# Side-chain substitutions in a minibinder against a FIVAR domain

The target, a FIVAR domain-containing protein from Staphylococcus aureus, posed a mixed chemical problem. Its largely helical site set small and branched nonpolar side chains among charged ones, so a binder had to cover the former without burying the latter unpaired. All structures and outcomes here came from computational prediction, and none was measured experimentally.

Target sequence: KVQAAQTKINEAKALLQNKEDNSQLVTSKNNLQSSVNQVPSTTGMTQQSIDNYNAKKREAESEITAAQRVIDNGDATAQLISDEKHRVDNALTALN

Starting 88-residue binder: SNPNSGEIRRLQAEIDVLFERLDELFEILERLLRRHARNRANQKKDGSEEAKQAAAKSRRDIEKVLGVLDKTLARVRRKEARIARLRQ

In silico complex, binder last:
């Protein structure tokens, strides 16, 4: 009976971990969206540098879309949520 | 005859009461988990601050019940360990 009770407790805790991971993904996605919405000055940049920035911006927009799909997925695992958060955070770093 | 059998019987009765309490707490947990699932679904459809706060509250309520469950199960484990020592 003790082990059965412990198992039920652990399962409920795991469900809450998934919800917490989703909340962090929402925050990361919103941060990336904010950075994408900011328009940098191109004064003094080469065309190659402008093209590189625009490529990173397109990648960031793609990750925002992918993140929203994971957020909308009611069955997303904690691993899927964590992996997508990592990709969103990496896109933010690359854009900045 | 075991000179500790009165103590063992008392500990067993206390464990039985604790399992009754665990059953009650698990019923509460199940209701809160269903409420939280609804609150999360509502938050997903409706990004309002009200929907966010409802999901946050149900999460906190579940965390409180899990804390009480942890403590109650720990009390059972300590009493079982005591019984095991008394039977040696």
């Amino acid at each position: 009976k003790v082990q059965a009770a412990q198992t039920k407790i652990n399962e409920a805790k795991a469900l809450l971990q998934n919800k917490e991971d989703n909340s962090q993904l929402v925050t990361s996605k919103n941060n990336l969206q904010s950075s994408v919405n900011q328009v940098p000055s191109t004064t003094g940049m080469t065309q190659q540098s402008i093209d590189n920035y625009n490529a990173k911006k397109r990648e960031a927009e793609s990750e925002i879309t992918a993140a929203q799909r994971v957020i909308d997925n009611g069955d997303a695992t904690a691993q899927l949520i964590s992996d997508e958060k990592h990709r969103v955070d990496n896109a933010l770093t690359a854009l900045n | 005859s075991n000179p500790n059998s009165g103590e063992i019987r008392r500990l067993q009765a206390e464990i039985d009461v604790l399992f009754e309490r665990l059953d009650e707490l698990f019923e509460i947990l199940e209701r809160l988990l269903r409420r939280h699932a609804r609150n999360r679904a509502n938050q997903k459809k409706d990004g309002s601050e009200e929907a966010k706060q409802a999901a946050a509250k149900s999460r906190r309520d579940i965390e409180k019940v899990l804390g009480v469950l942890d403590k109650t199960l720990a009390r059972v484990r300590r009493k079982e360990a005591r019984i095991a020592r008394l039977r040696q």

Each design was built on the template, meaning the best binder so far, and compared with it. Substitutions were carried forward only when a design became the new template.

## 1. F26Y and R40E

Binder Phe26, in the first helix, packed against target Ala5, Lys8 and Ile9, while binder Arg40 touched target Lys19. Together, F26Y and R40E were predicted to reduce affinity. No reliable binding geometry emerged. A hydroxyl may have suited the nonpolar patch poorly, but the charge reversal could also have been responsible.

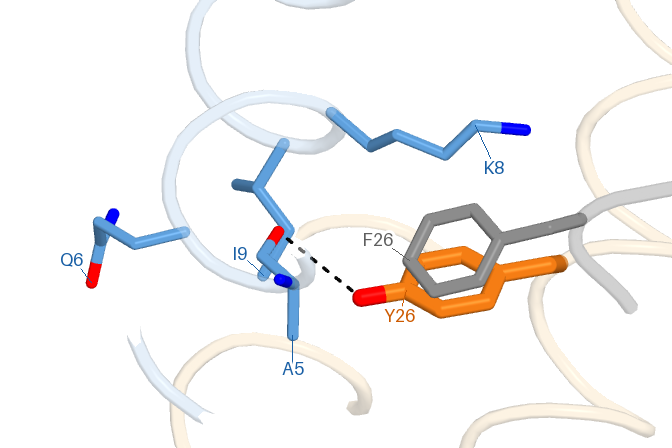
F26Y near target Ala5, Lys8 and Ile9, with the old side chain gray, the new one orange and target residues blue. These views use one predicted model apiece and draw its polar contacts as dashes; a bond that most other predictions lack is treated as absent in the text.

## 2. D70K

Binder Asp70, in the second helix, formed a salt bridge with target Lys13. With D70K, predicted binding suffered. The model could not place the binder confidently, plausibly because an attractive charge pair had become a repulsive one.

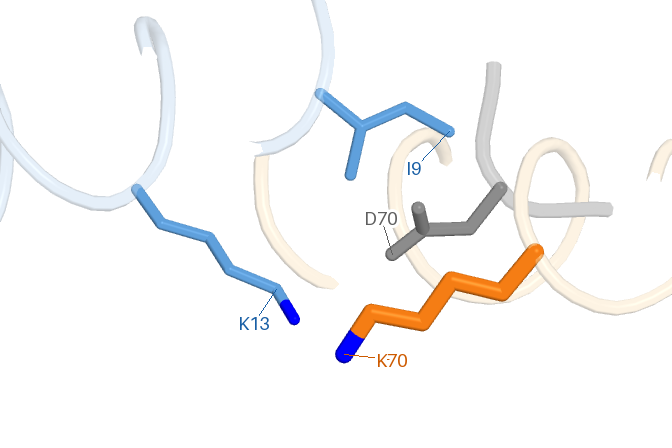
D70K beside target Ile9 and Lys13.

## 3. L66M

Binder Leu66 sat against target Ile9, Ala12 and Lys13, midway along the second helix. The L66M variant was modelled to engage the target less strongly than the template did. Its placement was uncertain. Methionine is also nonpolar, so the branched, less flexible shape of leucine probably mattered.

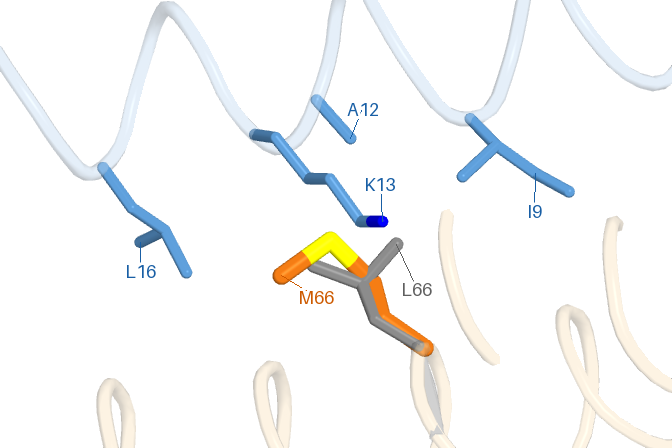
L66M, laid onto the earlier pose, with target Ile9, Ala12, Lys13 and Leu16.

## 4. G47Q

Binder Gly47, in the loop between the helices, had no persistent target contact. The G47Q variant's predicted hold was about as firm as the template's. Glutamine found no steady partner either, which probably explained the tolerance.

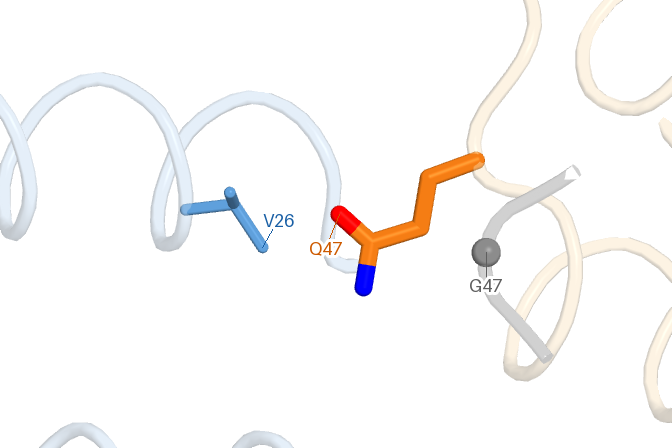
G47Q shown with target Val26.

## 5. D70N and L73N

Binder Asp70 paired with target Lys13, and binder Leu73, a turn further on, covered target Val2, Ala5 and Gln6. D70N with L73N was predicted to lower affinity. No dependable pose remained. Neutralizing the acid, putting an amide on a largely nonpolar patch, or both could have caused the loss.

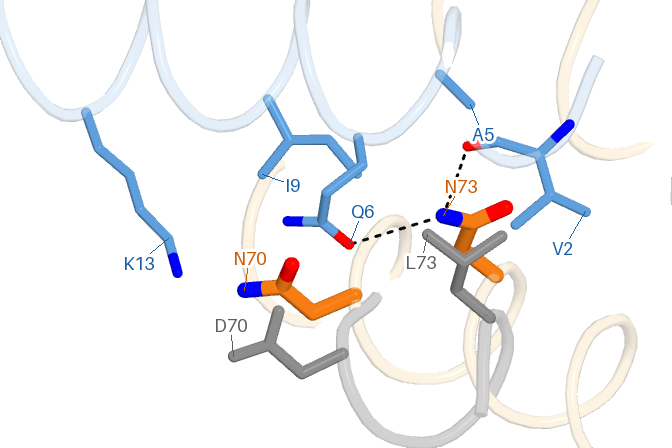
L73N and D70N with target Val2, Ala5, Gln6, Ile9 and Lys13.

## 6. L29D and R77F

Binder Leu29 rested on target Ala12, while binder Arg77 lay against target Val2 and hydrogen-bonded to Gln6. Under L29D and R77F, computed binding worsened. The complex was poorly defined. Burying a carboxylate against alanine would be costly, and phenylalanine's ring could not supply the hydrogen bond, but these effects were not separated.

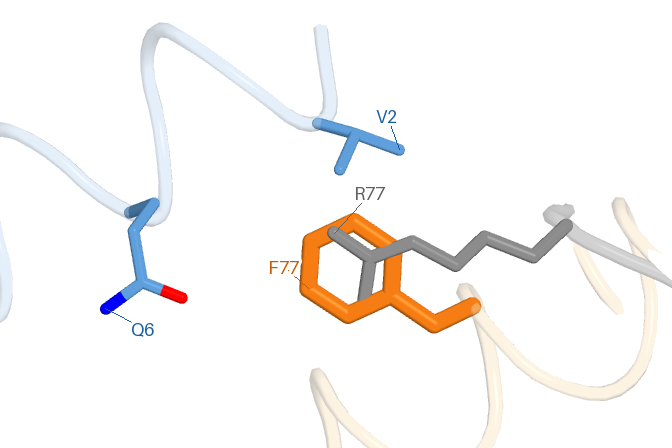
R77F beside target Val2 and Gln6.

## 7. K44L and L73K

Binder loop residue Lys44 only grazed target Gly74, whereas binder Leu73 packed against target Val2, Ala5 and Gln6. The variant with K44L and L73K was expected to bind less strongly than the template. It had no well-defined pose. As in design 5, a polar side chain had replaced Leu73, suggesting a need for nonpolar packing, although neither design isolated that change.

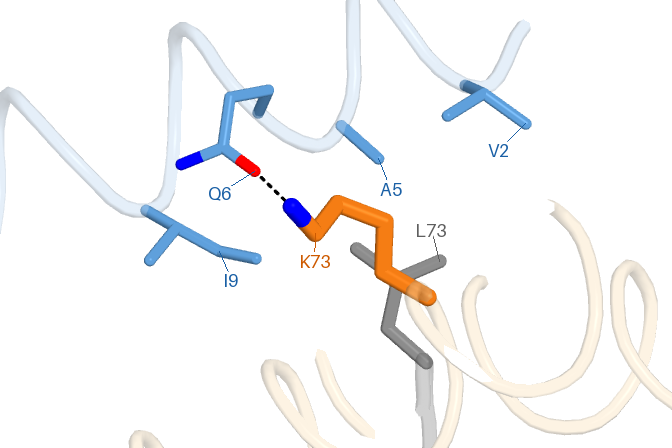
L73K with target Val2, Ala5, Gln6 and Ile9.

## 8. R77K

Binder Arg77 combined packing on target Val2 with a hydrogen bond to Gln6. With R77K, the predicted hold was essentially unchanged. Lysine reproduced both interactions, so a long aliphatic stem ending in a hydrogen-bond donor appeared sufficient.

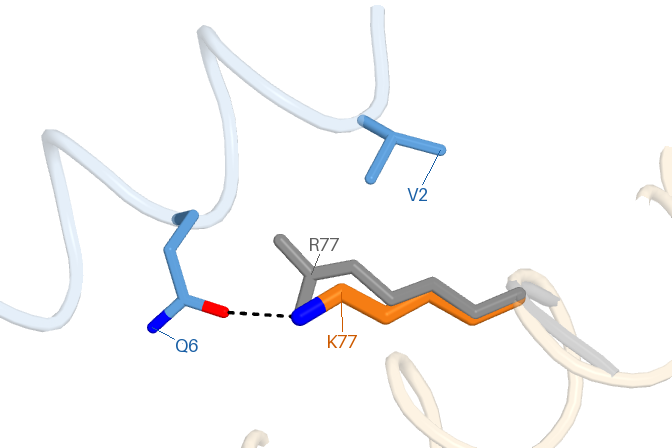
R77K with target Val2 and Gln6, the old binder laid onto the new pose.

## 9. I62W and E80Y

In the binder's second helix, Ile62 packed against target Leu16 and Glu80 brushed target Val2. I62W with E80Y was predicted to weaken binding. The binder could not be positioned reliably. Tryptophan may have crowded the space beside target Leu16, though the tyrosine's role remained unknown.

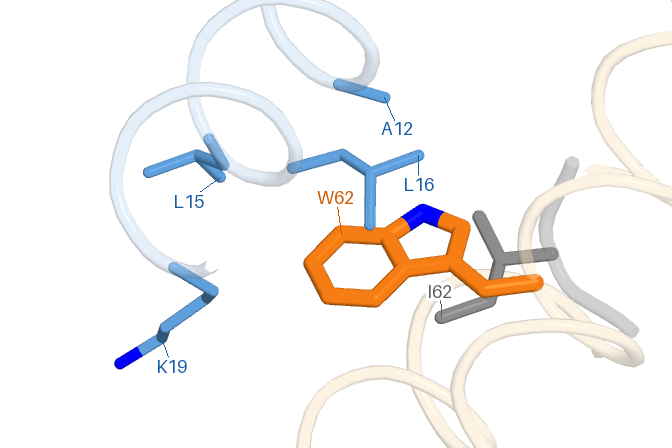
I62W with target Ala12, Leu15, Leu16 and Lys19.

## 10. F26W and E80D

Binder Phe26 covered target Ala5, Lys8 and Ile9, while binder Glu80 made only marginal contact with target Val2. With F26W and E80D, modelled binding declined. No convincing pose was found. The larger ring perhaps fitted poorly where phenylalanine had sat, but shortening the acid could have contributed.

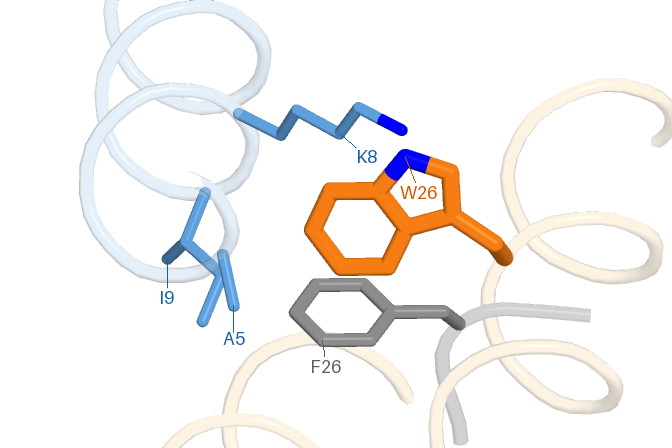
F26W near target Ala5, Lys8 and Ile9.

## 11. R59N

Binder Arg59 packed against target Leu16, hydrogen-bonded to its backbone and formed a salt bridge with target Glu20. The R59N variant was predicted to engage the target about as strongly as the template did. Asparagine kept only a glancing contact with target Leu16. The contacts did not explain why so much could be lost at so little cost.

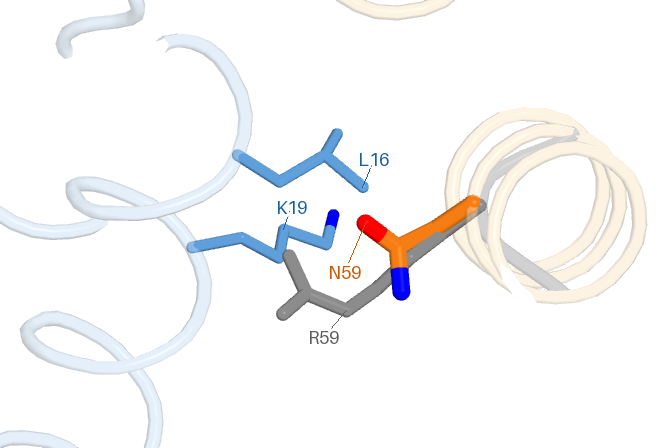
R59N with target Leu16 and Lys19, the old binder laid onto the new pose.

## 12. F26H and D70Y

Binder Phe26 lay over target Ala5, Lys8 and Ile9, and binder Asp70 paired with target Lys13. With F26H and D70Y, the predicted hold was far looser than the template's. The binding geometry became uncertain. A more polar ring and a missing salt bridge may have compounded each other, though their shares were unresolved.

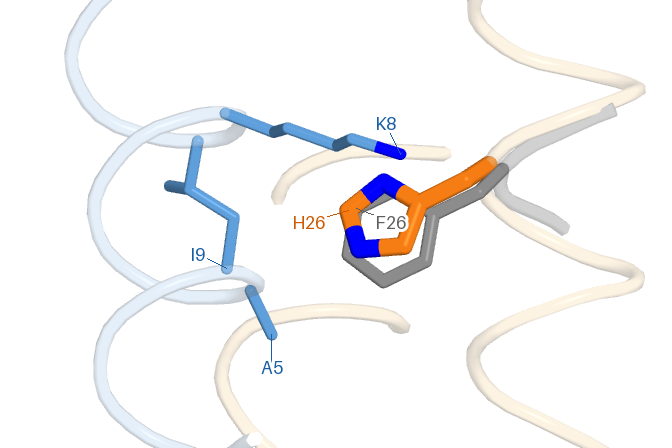
F26H near target Ala5, Lys8 and Ile9.

## 13. H36R

Binder His36, late in the first helix, made only slight contact with target Leu16. H36R was predicted to enhance affinity greatly, and this design became the template. Arginine packed against target Leu16 and Asp75, forming a salt bridge with the latter. The pose shifted, and binder Arg40 now touched target Asp75 and Thr77 and hydrogen-bonded to the Asp75 backbone. Arginine's reach and charge probably anchored the binder to this target loop.

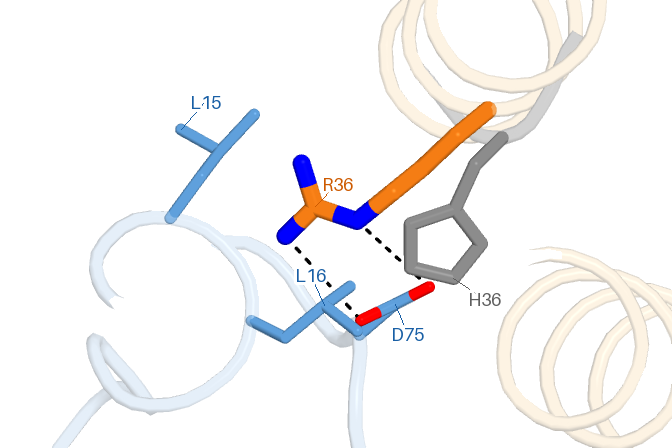
H36R with target Leu15, Leu16 and Asp75, the old binder laid onto the new pose.

## 14. K52Y

In the shifted pose, binder Lys52, early in the second helix, lay against target Arg69 and Asp72. With K52Y, predicted binding improved, giving a new template. Tyrosine kept both contacts and added target Asn73. Binder Arg59 gained packing on target Gly74 and Asp75, and binder Glu63 took up a contact with target Leu16 as binder Arg36 lost it. The ring likely offered a broader surface while removing a positive charge beside the target's arginine.

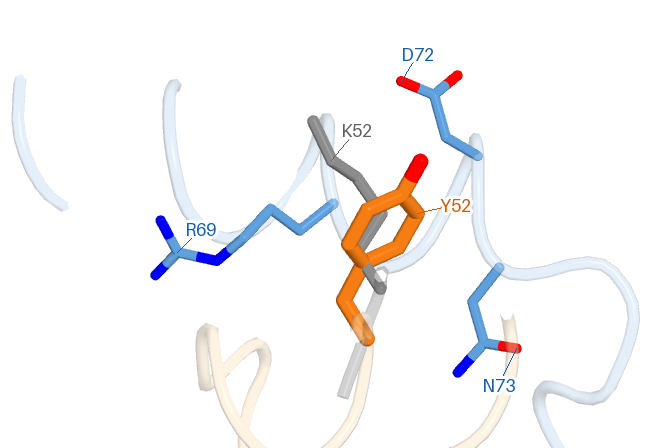
K52Y with target Arg69, Asp72 and Asn73.

## 15. K45P and G47N

Binder loop residues Lys45 and Gly47 made backbone hydrogen bonds to target Arg87 and Arg69, respectively. The variant with K45P and G47N was modelled to bind more strongly than the template, and replaced it. Both hydrogen bonds disappeared, but proline packed against target Leu80, Asp83 and Arg87, while asparagine had no steady contact.

Binder Asp46 gained a salt bridge with target Arg87, and binder Arg36 regained target Leu16. The contacts of binder Arg59 with target Gly74 and binder Glu63 with target Leu16 lapsed. A stiffer, better-packed loop was a plausible cause, although neither substitution could be credited alone.

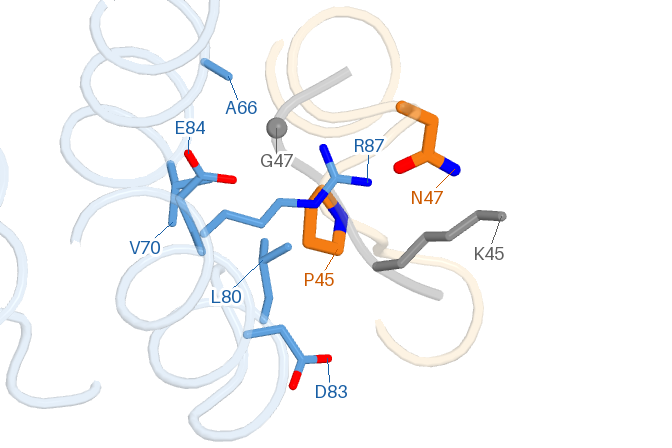
K45P and G47N with target residues including Leu80, Asp83 and Arg87.

## 16. D46Q and D70E

Binder Asp46 and Asp70 formed salt bridges with target Arg87 and Lys13, respectively. With D46Q and D70E, the computed hold was neither clearly firmer nor looser, so the template stayed. Glutamine only skimmed target Arg87, while glutamate preserved the bridge to target Lys13 and added packing on Ile9. Either both changes mattered little or they offset each other.

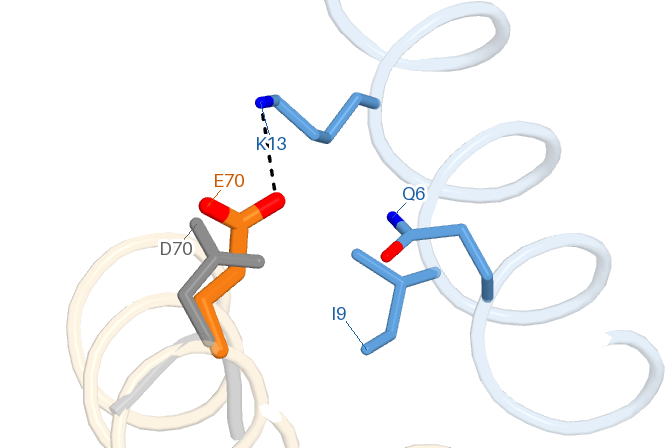
D70E with target Gln6, Ile9 and Lys13.

## The best binder and the target's preferences

Design 15 was the best overall, carrying H36R, K45P, G47N and K52Y. Its interface was modelled with confidence, and it was predicted to bind far more strongly than the starting binder.

Final sequence: SNPNSGEIRRLQAEIDVLFERLDELFEILERLLRRRARNRANQKPDNSEEAYQAAAKSRRDIEKVLGVLDKTLARVRRKEARIARLRQ

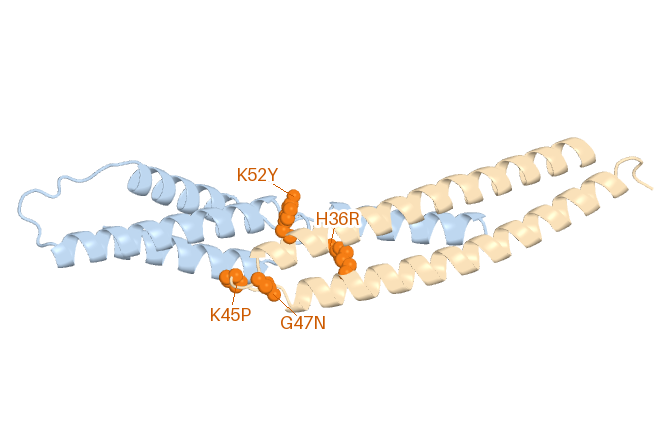
The final complex, with the target pale blue, the binder pale orange and side chains that differ from the start as orange spheres.

The predictions favored a closely fitted nonpolar face, with binder Phe26, Leu29, Ile62, Leu66, Leu69 and Leu73 covering the target helix from Val2 to Leu16. Around it, they favored an acid at binder position 70 for target Lys13 and arginine or lysine at 77 for target Gln6. Binder position 59 tolerated a shorter, neutral side chain in the initial pose.

The largest predicted gain came from arginine at binder position 36, which paired with target Asp75, supported by binder Arg40. Tyrosine at 52 against target Arg69, Asp72 and Asn73 extended the interface, as did a loop bearing Pro45 and Asn47, with the proline against target Leu80.

The predictions disfavored a positive charge facing target Lys13 and even the conservative methionine at binder position 66. Polar or bulkier replacements elsewhere on the nonpolar face also appeared best avoided, although that evidence came entirely from paired substitutions.